# Reading an antibody interface, mutation by mutation

The target, from a Gammaproteobacterial FimD/PapC C-terminal domain-containing protein: MLAASITLIDAQHQELPLGSQVRHEQSGALAVVGWDGLVYLENLAAHNTLQVSVGDGQTCQATFELDTTQAQVPLIGPLVCQ

The starting antibody Fv: VH: QVQLKESGPDLVQPSQTLSLTCTVSGFSFTDSASHWVRQPPGKGLEWVGTLRYEDKKTYNSALKSRLSISRDTSKNQVFLKLSSLETEDTAMYYCTRDSVRDHVFNAMQYWGQGTSVTVSS VL: DIQMTQTTSSLSASLGDRVTFSCRASQDIRYFLNWYQQKPDGTVKLLIFYADTLASGVPSRFSGSGSGTDYSLTIANLEQEDFATYFCQQGYSKLLTFGSGTKLEIK

Here is the predicted structure of the unmutated complex.
Amino acid sequence: MLAASITLIDAQHQELPLGSQVRHEQSGALAVVGWDGLVYLENLAAHNTLQVSVGDGQTCQATFELDTTQAQVPLIGPLVCQ
Amino acid sequence: QVQLKESGPDLVQPSQTLSLTCTVSGFSFTDSASHWVRQPPGKGLEWVGTLRYEDKKTYNSALKSRLSISRDTSKNQVFLKLSSLETEDTAMYYCTRDSVRDHVFNAMQYWGQGTSVTVSS
Amino acid sequence: DIQMTQTTSSLSASLGDRVTFSCRASQDIRYFLNWYQQKPDGTVKLLIFYADTLASGVPSRFSGSGSGTDYSLTIANLEQEDFATYFCQQGYSKLLTFGSGTKLEIK
């Protein structure tokens, strides 16, 4: 099982709103944007897509690769959600 | 497993500076926040301040002018300095940390046992 | 600063009871509400984070609920080890604040 903390920012390089909803496309896992733009997710894959709902019907996407051999939970990012 | 241990003087005088050290084991500093929380005798928990990744700091508004929180990652230590001490600063002082997961929520997963500080002439 | 109010300073209950602790925030904190247990010896343990998520190793008899400004912690089937003081804490603001605590005493 793979996990990571991910830092998300918007196209203006601002932290996403606290409480923005995050869906991991590959697993269906759900999370929320917390402090410092951080999202924590488990059940990740080598290739990952995050679908983010920032409110008011606005959405964005971010993608990242994950090393499947890691021993510790990595910090990924900042990733631009667009 | 993560362990936290507070150390420092147990008796200090008014107007002096309190210096406390939190020694952290089993944990990387780069991904988590460290907090200081205090509890005056017979009272509730009071947040003192937070040190976040990239050395971002937030301090309790009432203490901000007298407070400094810093770290030495090479020694896995977090420091609290509180200047111009008053008798009202007498309290049990805890260092705490979030886990990677609860950092998102500013939740404090790991707590030290606390160290008692008395500010008295 | 966001103020956290626990209006009840102490509760009395018997073993096996169900008790509920209340916590109110001075503004909407969007589920960023955490609960802690402090034993009489001063040790502190995280119970619930993000309003209703159980922390690792915490028994399922503990649960959290609430939204907006009003949050609750419930303990079902009270056990001897549950007699302690319970604090809420908001994590929504950079300036963290605790409630004043509610002490659970054996009746």

The target site centres on strand residues V32 to W35 and L38 to Y40, together with loop residues including E15, L18, D36, V73 and L75. Binder residues carry the label VH or VL, and numbering is sequential along each chain. All structures and effects on binding here are a model's predictions, plausible perhaps, but never measured.

Each variant is built on the reference, the best design so far, and compared with it.

## 1. VH 52, VH 105 and VL 32

Problem: What does VH R52→K / VH F105→M / VL F32→V do to the starting design?

Solution: It underperforms in silico. In the reference, VH R52 forms a salt bridge with target D36, while VH F105 and VL F32 rest on target V32 and L18, respectively. The variant has no reliable pose. Losing aromatic surface may matter, but no mutation can be singled out.

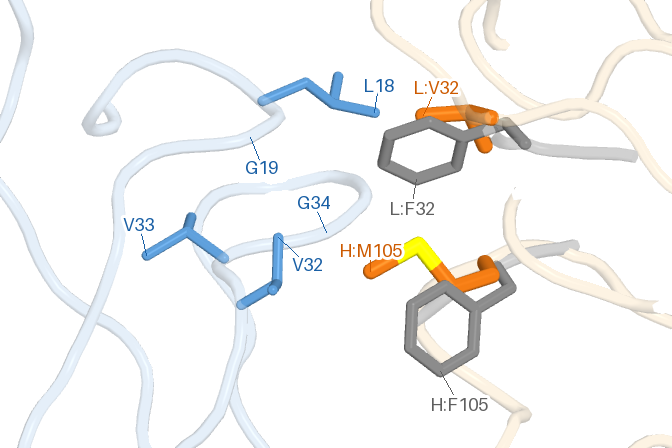
VL F32→V and VH F105→M near target L18 and V32, with old side chains gray, new ones orange and target residues blue. In every panel, a dashed line is a polar contact in that particular model; only those that persist from model to model count as bonds in the text.

## 2. VL 94

Problem: How does VL K94→Y, in CDR-L3, fare?

Solution: Computed binding goes down. The lysine lies against target W35, whereas tyrosine leaves the binding mode uncertain. A flexible chain may fit beside that indole better than a rigid ring does.

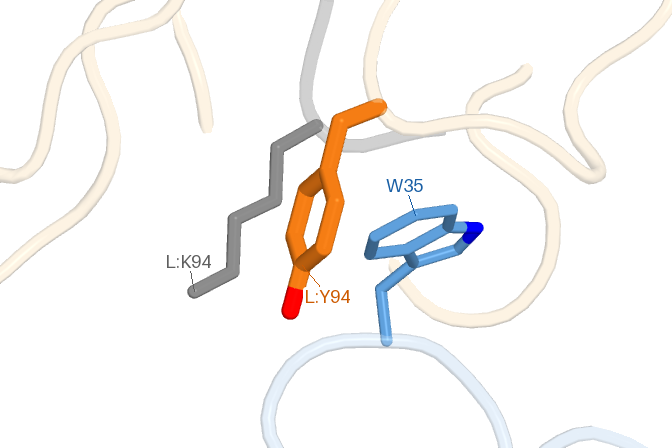
VL K94→Y beside target W35.

## 3. VH 101, VH 104 and VL 50

Problem: What follows from VH R101→H / VH V104→L / VL Y50→V?

Solution: The result is a predicted loss. Originally, VH R101 touches target Y40 and VL Y50 touches target V32. VH V104 covers target G34, L38 and V39 and makes a backbone-to-backbone hydrogen bond with target W35. Without a dependable new pose, the cause stays open.

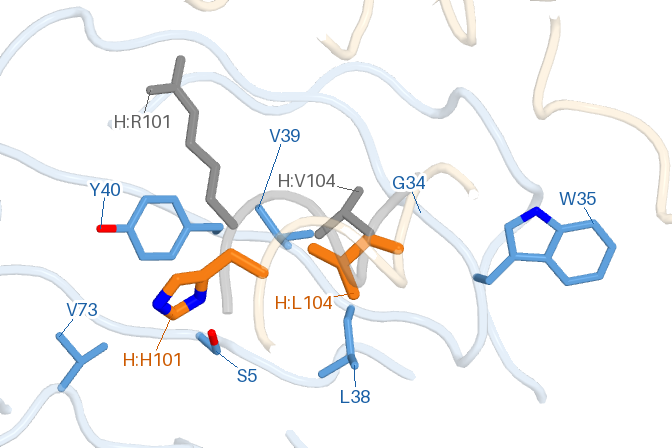
VH V104→L and VH R101→H near target G34, W35, L38 and Y40.

## 4. VH 104

Problem: What does the extra carbon of VH V104→I, in CDR-H3, do?

Solution: Computed binding is about the same. Isoleucine keeps the backbone bond to target W35 and the packing against G34 and L38, though not V39. Branched like valine, it seems to fill the same role.

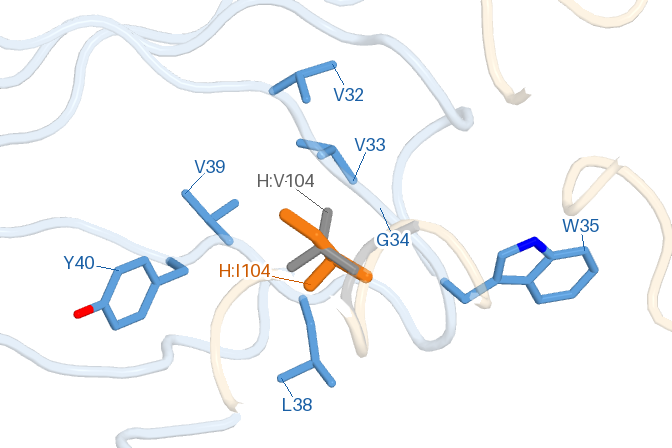
VH V104→I near target G34, W35, L38 and V39.

## 5. VH 104, VL 32 and VL 94

Problem: How does VH V104→Y / VL F32→W / VL K94→T compare?

Solution: It is inferior by the score, and cannot be placed with confidence. Side chains facing target G34, L18 and W35 all change together. Tyrosine might crowd the surface at G34, but the loss belongs to the combination.

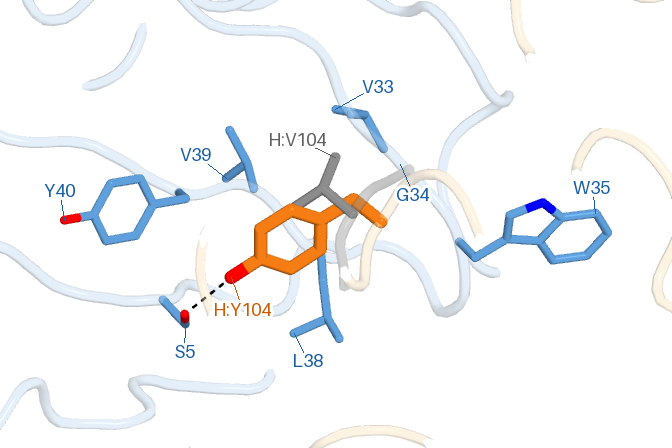
VH V104→Y near target G34, W35 and L38.

## 6. VH 101

Problem: What happens when VH R101→E reverses a charge in CDR-H3?

Solution: The prediction hardly moves. Glutamate lies against target Y40 as arginine does, although it brings a like charge near target E42. Positive charge appears dispensable here.

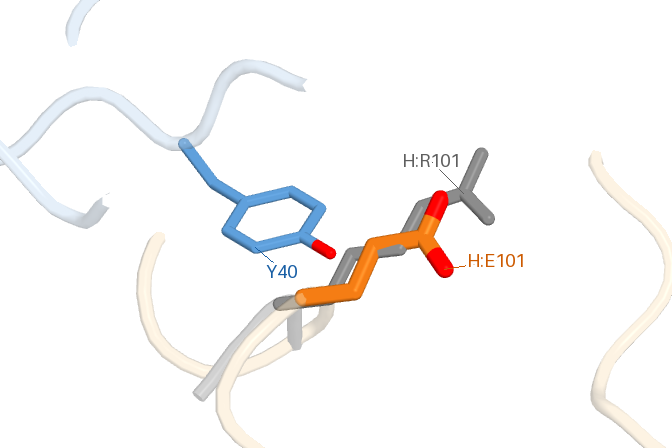
VH R101→E beside target Y40.

## 7. VH 52 and VH 104

Problem: What comes of VH R52→W / VH V104→I?

Solution: This variant is predicted to bind more weakly, and its pose is unresolved. Since the isoleucine alone is neutral, suspicion falls on the tryptophan, which cannot replace arginine's salt bridge to target D36.

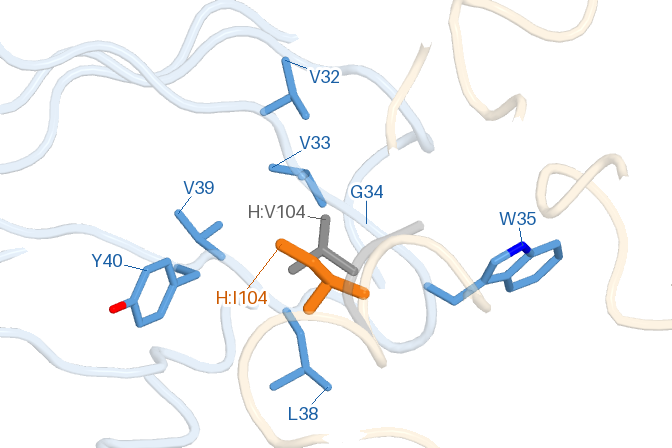
VH V104→I near target G34, W35 and L38.

## 8. VH 53

Problem: How does VH Y53→W, in CDR-H2, fare?

Solution: It is level with the reference in silico. Tyrosine has no consistent contact, while tryptophan reaches target L38 and L75, and VH K56 gains a salt bridge to target E15. Why these additions bring no benefit is unclear.

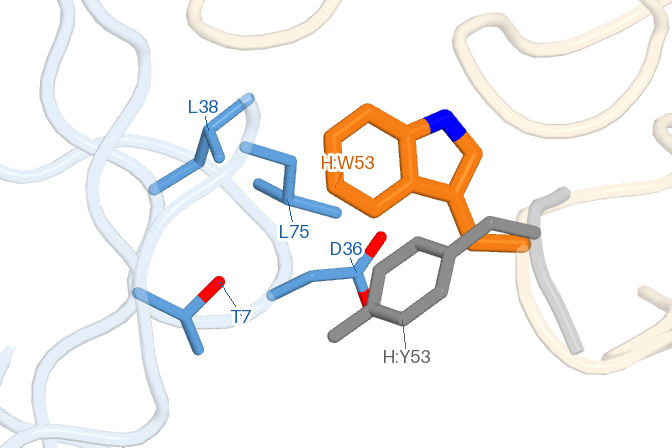
VH Y53→W near target T7, D36, L38 and L75.

## 9. VH 100 and VL 92

Problem: What is the effect of VH V100→I / VL Y92→F?

Solution: Predicted binding is essentially unchanged. VH I100 keeps target Y40 and adds V73, and VH R52 now touches target W35. VL F92 still rests on target L18, suggesting that the hydroxyl is not needed. The reference remains the starting design.

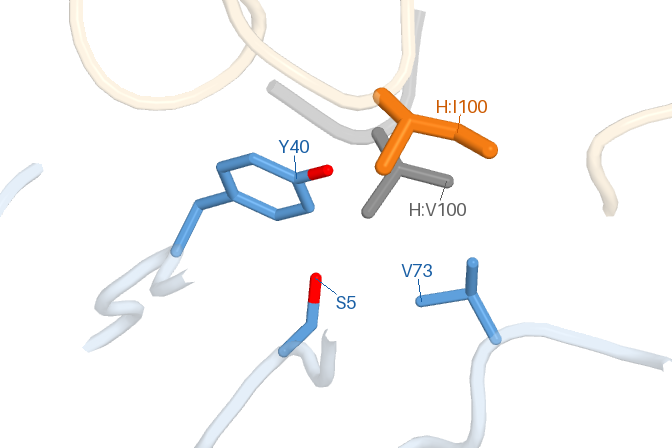
VH V100→I near target Y40 and V73.

## 10. VH 52, VH 104 and VL 50

Problem: Where does VH R52→D / VH V104→Y / VL Y50→R lead?

Solution: Computed binding falls, and no trustworthy pose emerges. Each mutation offers a possible reason: aspartate could repel target D36, tyrosine could crowd target G34, and arginine puts charge where a ring met the nonpolar target V32.

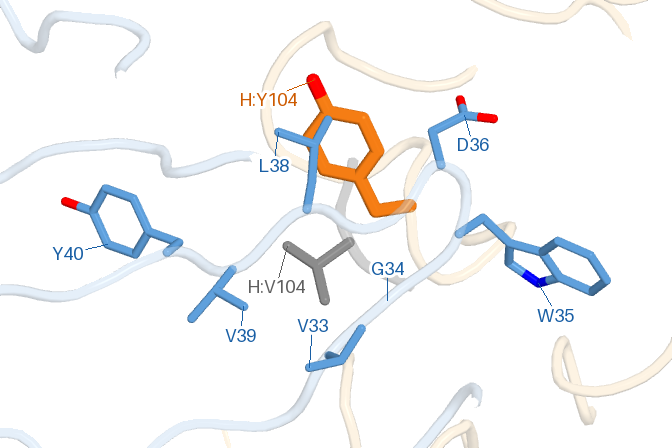
VH V104→Y near target G34, W35, D36 and L38.

## 11. VH 52 and VH 104

Problem: How does the polar pair VH R52→N / VH V104→T perform?

Solution: It underperforms in silico, with an uncertain pose. Asparagine removes the charge facing target D36, and threonine puts a hydroxyl where valine met target L38 and V39. Either could be costly.

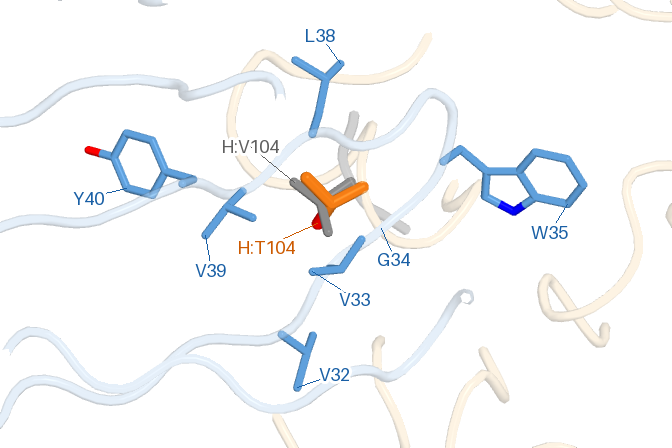
VH V104→T near target G34, L38 and V39.

## 12. VL 32

Problem: What does VL F32→W, in CDR-L1, do by itself?

Solution: It is predicted to bind more tightly and becomes the reference. Phenylalanine touches target L18; tryptophan extends to G19 and V32 too, its broader ring plausibly burying more nonpolar surface. VH R52 also gains contact with target W35, and VH K56 pairs with target E15. In variant 5, the accompanying mutations presumably masked this benefit.

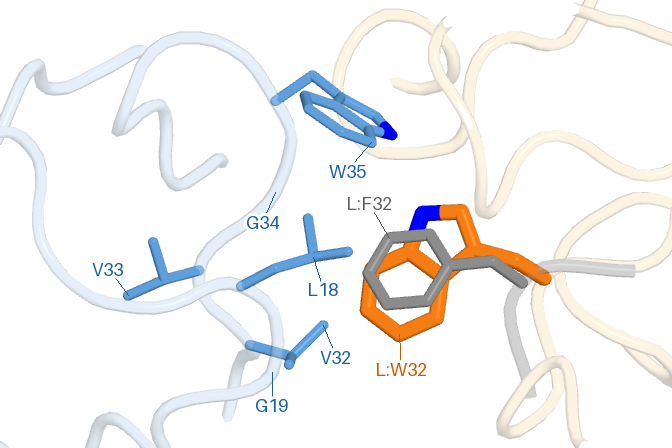
VL F32→W near target L18, G19 and V32.

## 13. VH 56, VH 101 and VH 104

Problem: What does VH K56→N / VH R101→W / VH V104→Y do to this reference?

Solution: It brings a large predicted loss and no credible pose. Asparagine cannot keep the salt bridge to target E15, and bulky rings replace the side chains facing target Y40 and G34. Every variant with VH Y104 so far has lost, though none tests it alone.

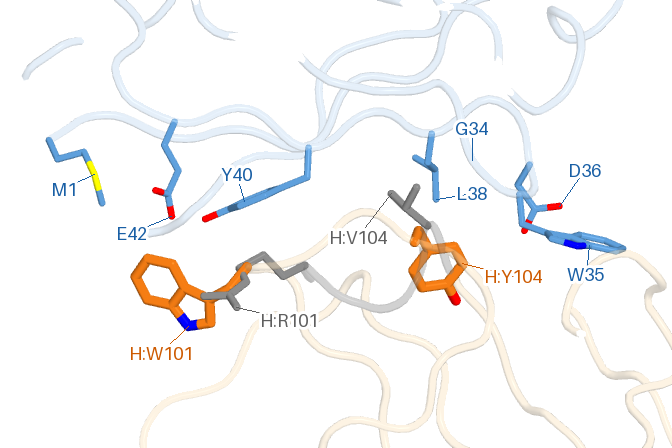
VH V104→Y and VH R101→W near target G34, L38, Y40 and E42.

## 14. VH 31, VH 101 and VH 106

Problem: How does VH D31→V / VH R101→E / VH N106→Q compare?

Solution: Computed binding goes up sharply, and all three mutations carry forward. In CDR-H1, VH D31 had no stable contact, but valine settles against target L38 and L75, a natural match for leucines. VH Q106 keeps asparagine's contact with target W35, adds G34 and hydrogen-bonds to the W35 backbone, perhaps through its longer reach. VH E101 stays on target Y40.

The neighbours shift as well. VH F29 meets target Y40, VH Y53 meets target T7, VH H103 moves from target L38 to Y40, and VH V104 leaves target G34 and L38. The glutamate's earlier neutrality points toward the other two mutations, but neither is isolated.

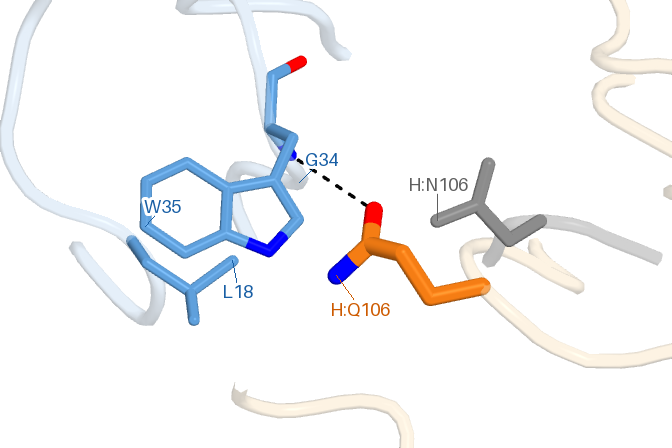
VH N106→Q near target L18, G34 and W35.

## 15. VH 52

Problem: What happens with VH R52→N alone?

Solution: The variant is far inferior by the score. The salt bridge to target D36 becomes a hydrogen bond. VH K56 loses its bridges to target E15 and D36, and VH F29 leaves target Y40. A new bridge from VL K94 to target D36 does not compensate. Arginine probably steadies the wider interface; even lysine appears only in a losing combination, so shape may matter alongside charge.

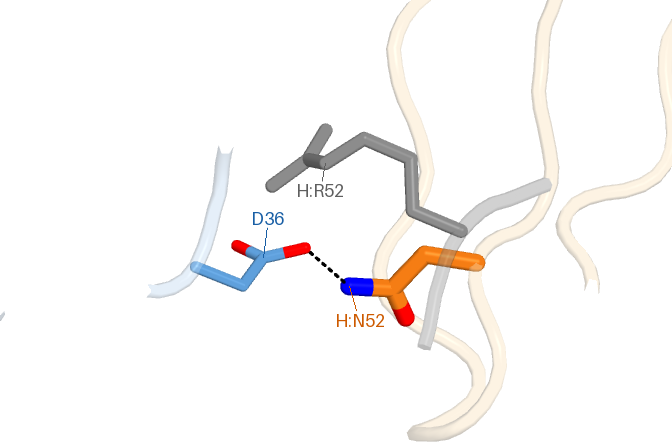
VH R52→N beside target D36.

## 16. VH 53 and VH 103

Problem: What results from VH Y53→F / VH H103→W?

Solution: The pair outperforms the reference in silico and is kept. VH F53 retains target T7 and L75 and adds packing against D36. VH W103 preserves histidine's packing and hydrogen bond to the target Y40 backbone, while extending to E42. Fuller ring contact may explain the gain, but the credit cannot be divided.

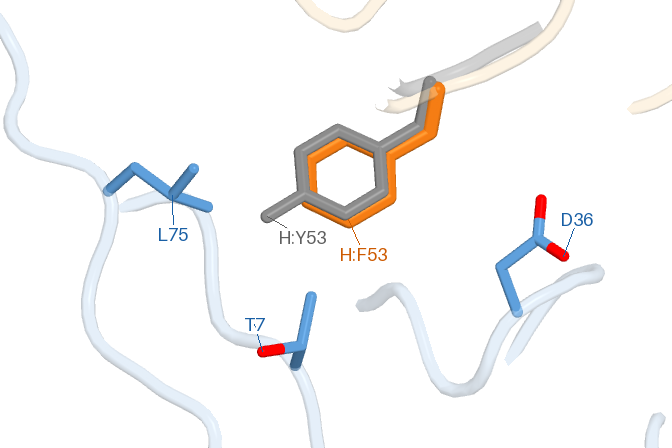
VH Y53→F near target T7, D36 and L75.

## What this target wants

Variant 16 is the best design overall, far superior to the start by the score and with a confidently predicted interface. It carries VH D31→V / VH Y53→F / VH R101→E / VH H103→W / VH N106→Q / VL F32→W.

Its sequence: VH: QVQLKESGPDLVQPSQTLSLTCTVSGFSFTVSASHWVRQPPGKGLEWVGTLRFEDKKTYNSALKSRLSISRDTSKNQVFLKLSSLETEDTAMYYCTRDSVEDWVFQAMQYWGQGTSVTVSS VL: DIQMTQTTSSLSASLGDRVTFSCRASQDIRYWLNWYQQKPDGTVKLLIFYADTLASGVPSRFSGSGSGTDYSLTIANLEQEDFATYFCQQGYSKLLTFGSGTKLEIK

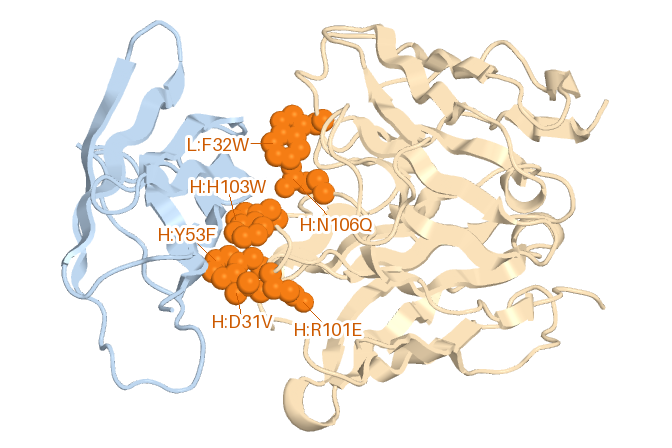
The final complex, with the target pale blue, the binder pale orange and side chains that differ from the start as orange spheres.

The predictions favor positive charge facing target D36 and E15, supplied by VH R52 and VH K56. They favor nonpolar cover for the leucines: VL W32 and VL Y92 on target L18, and VH V31 and VH F53 around target L38 and L75. Target Y40 is met by VH F29, VH V100 and VH W103.

At the centre, VH F105 now covers target G34, L38 and V39, while VH Q106 bonds to the backbone of target W35, against which VL K94 and VL L96 also lie. VH 101 accepts either charge.

The predictions argue against replacing VH R52 or putting tyrosine at VL 94 and, less certainly, against anything but valine or isoleucine at VH 104. Extra contacts alone do not guarantee a predicted gain.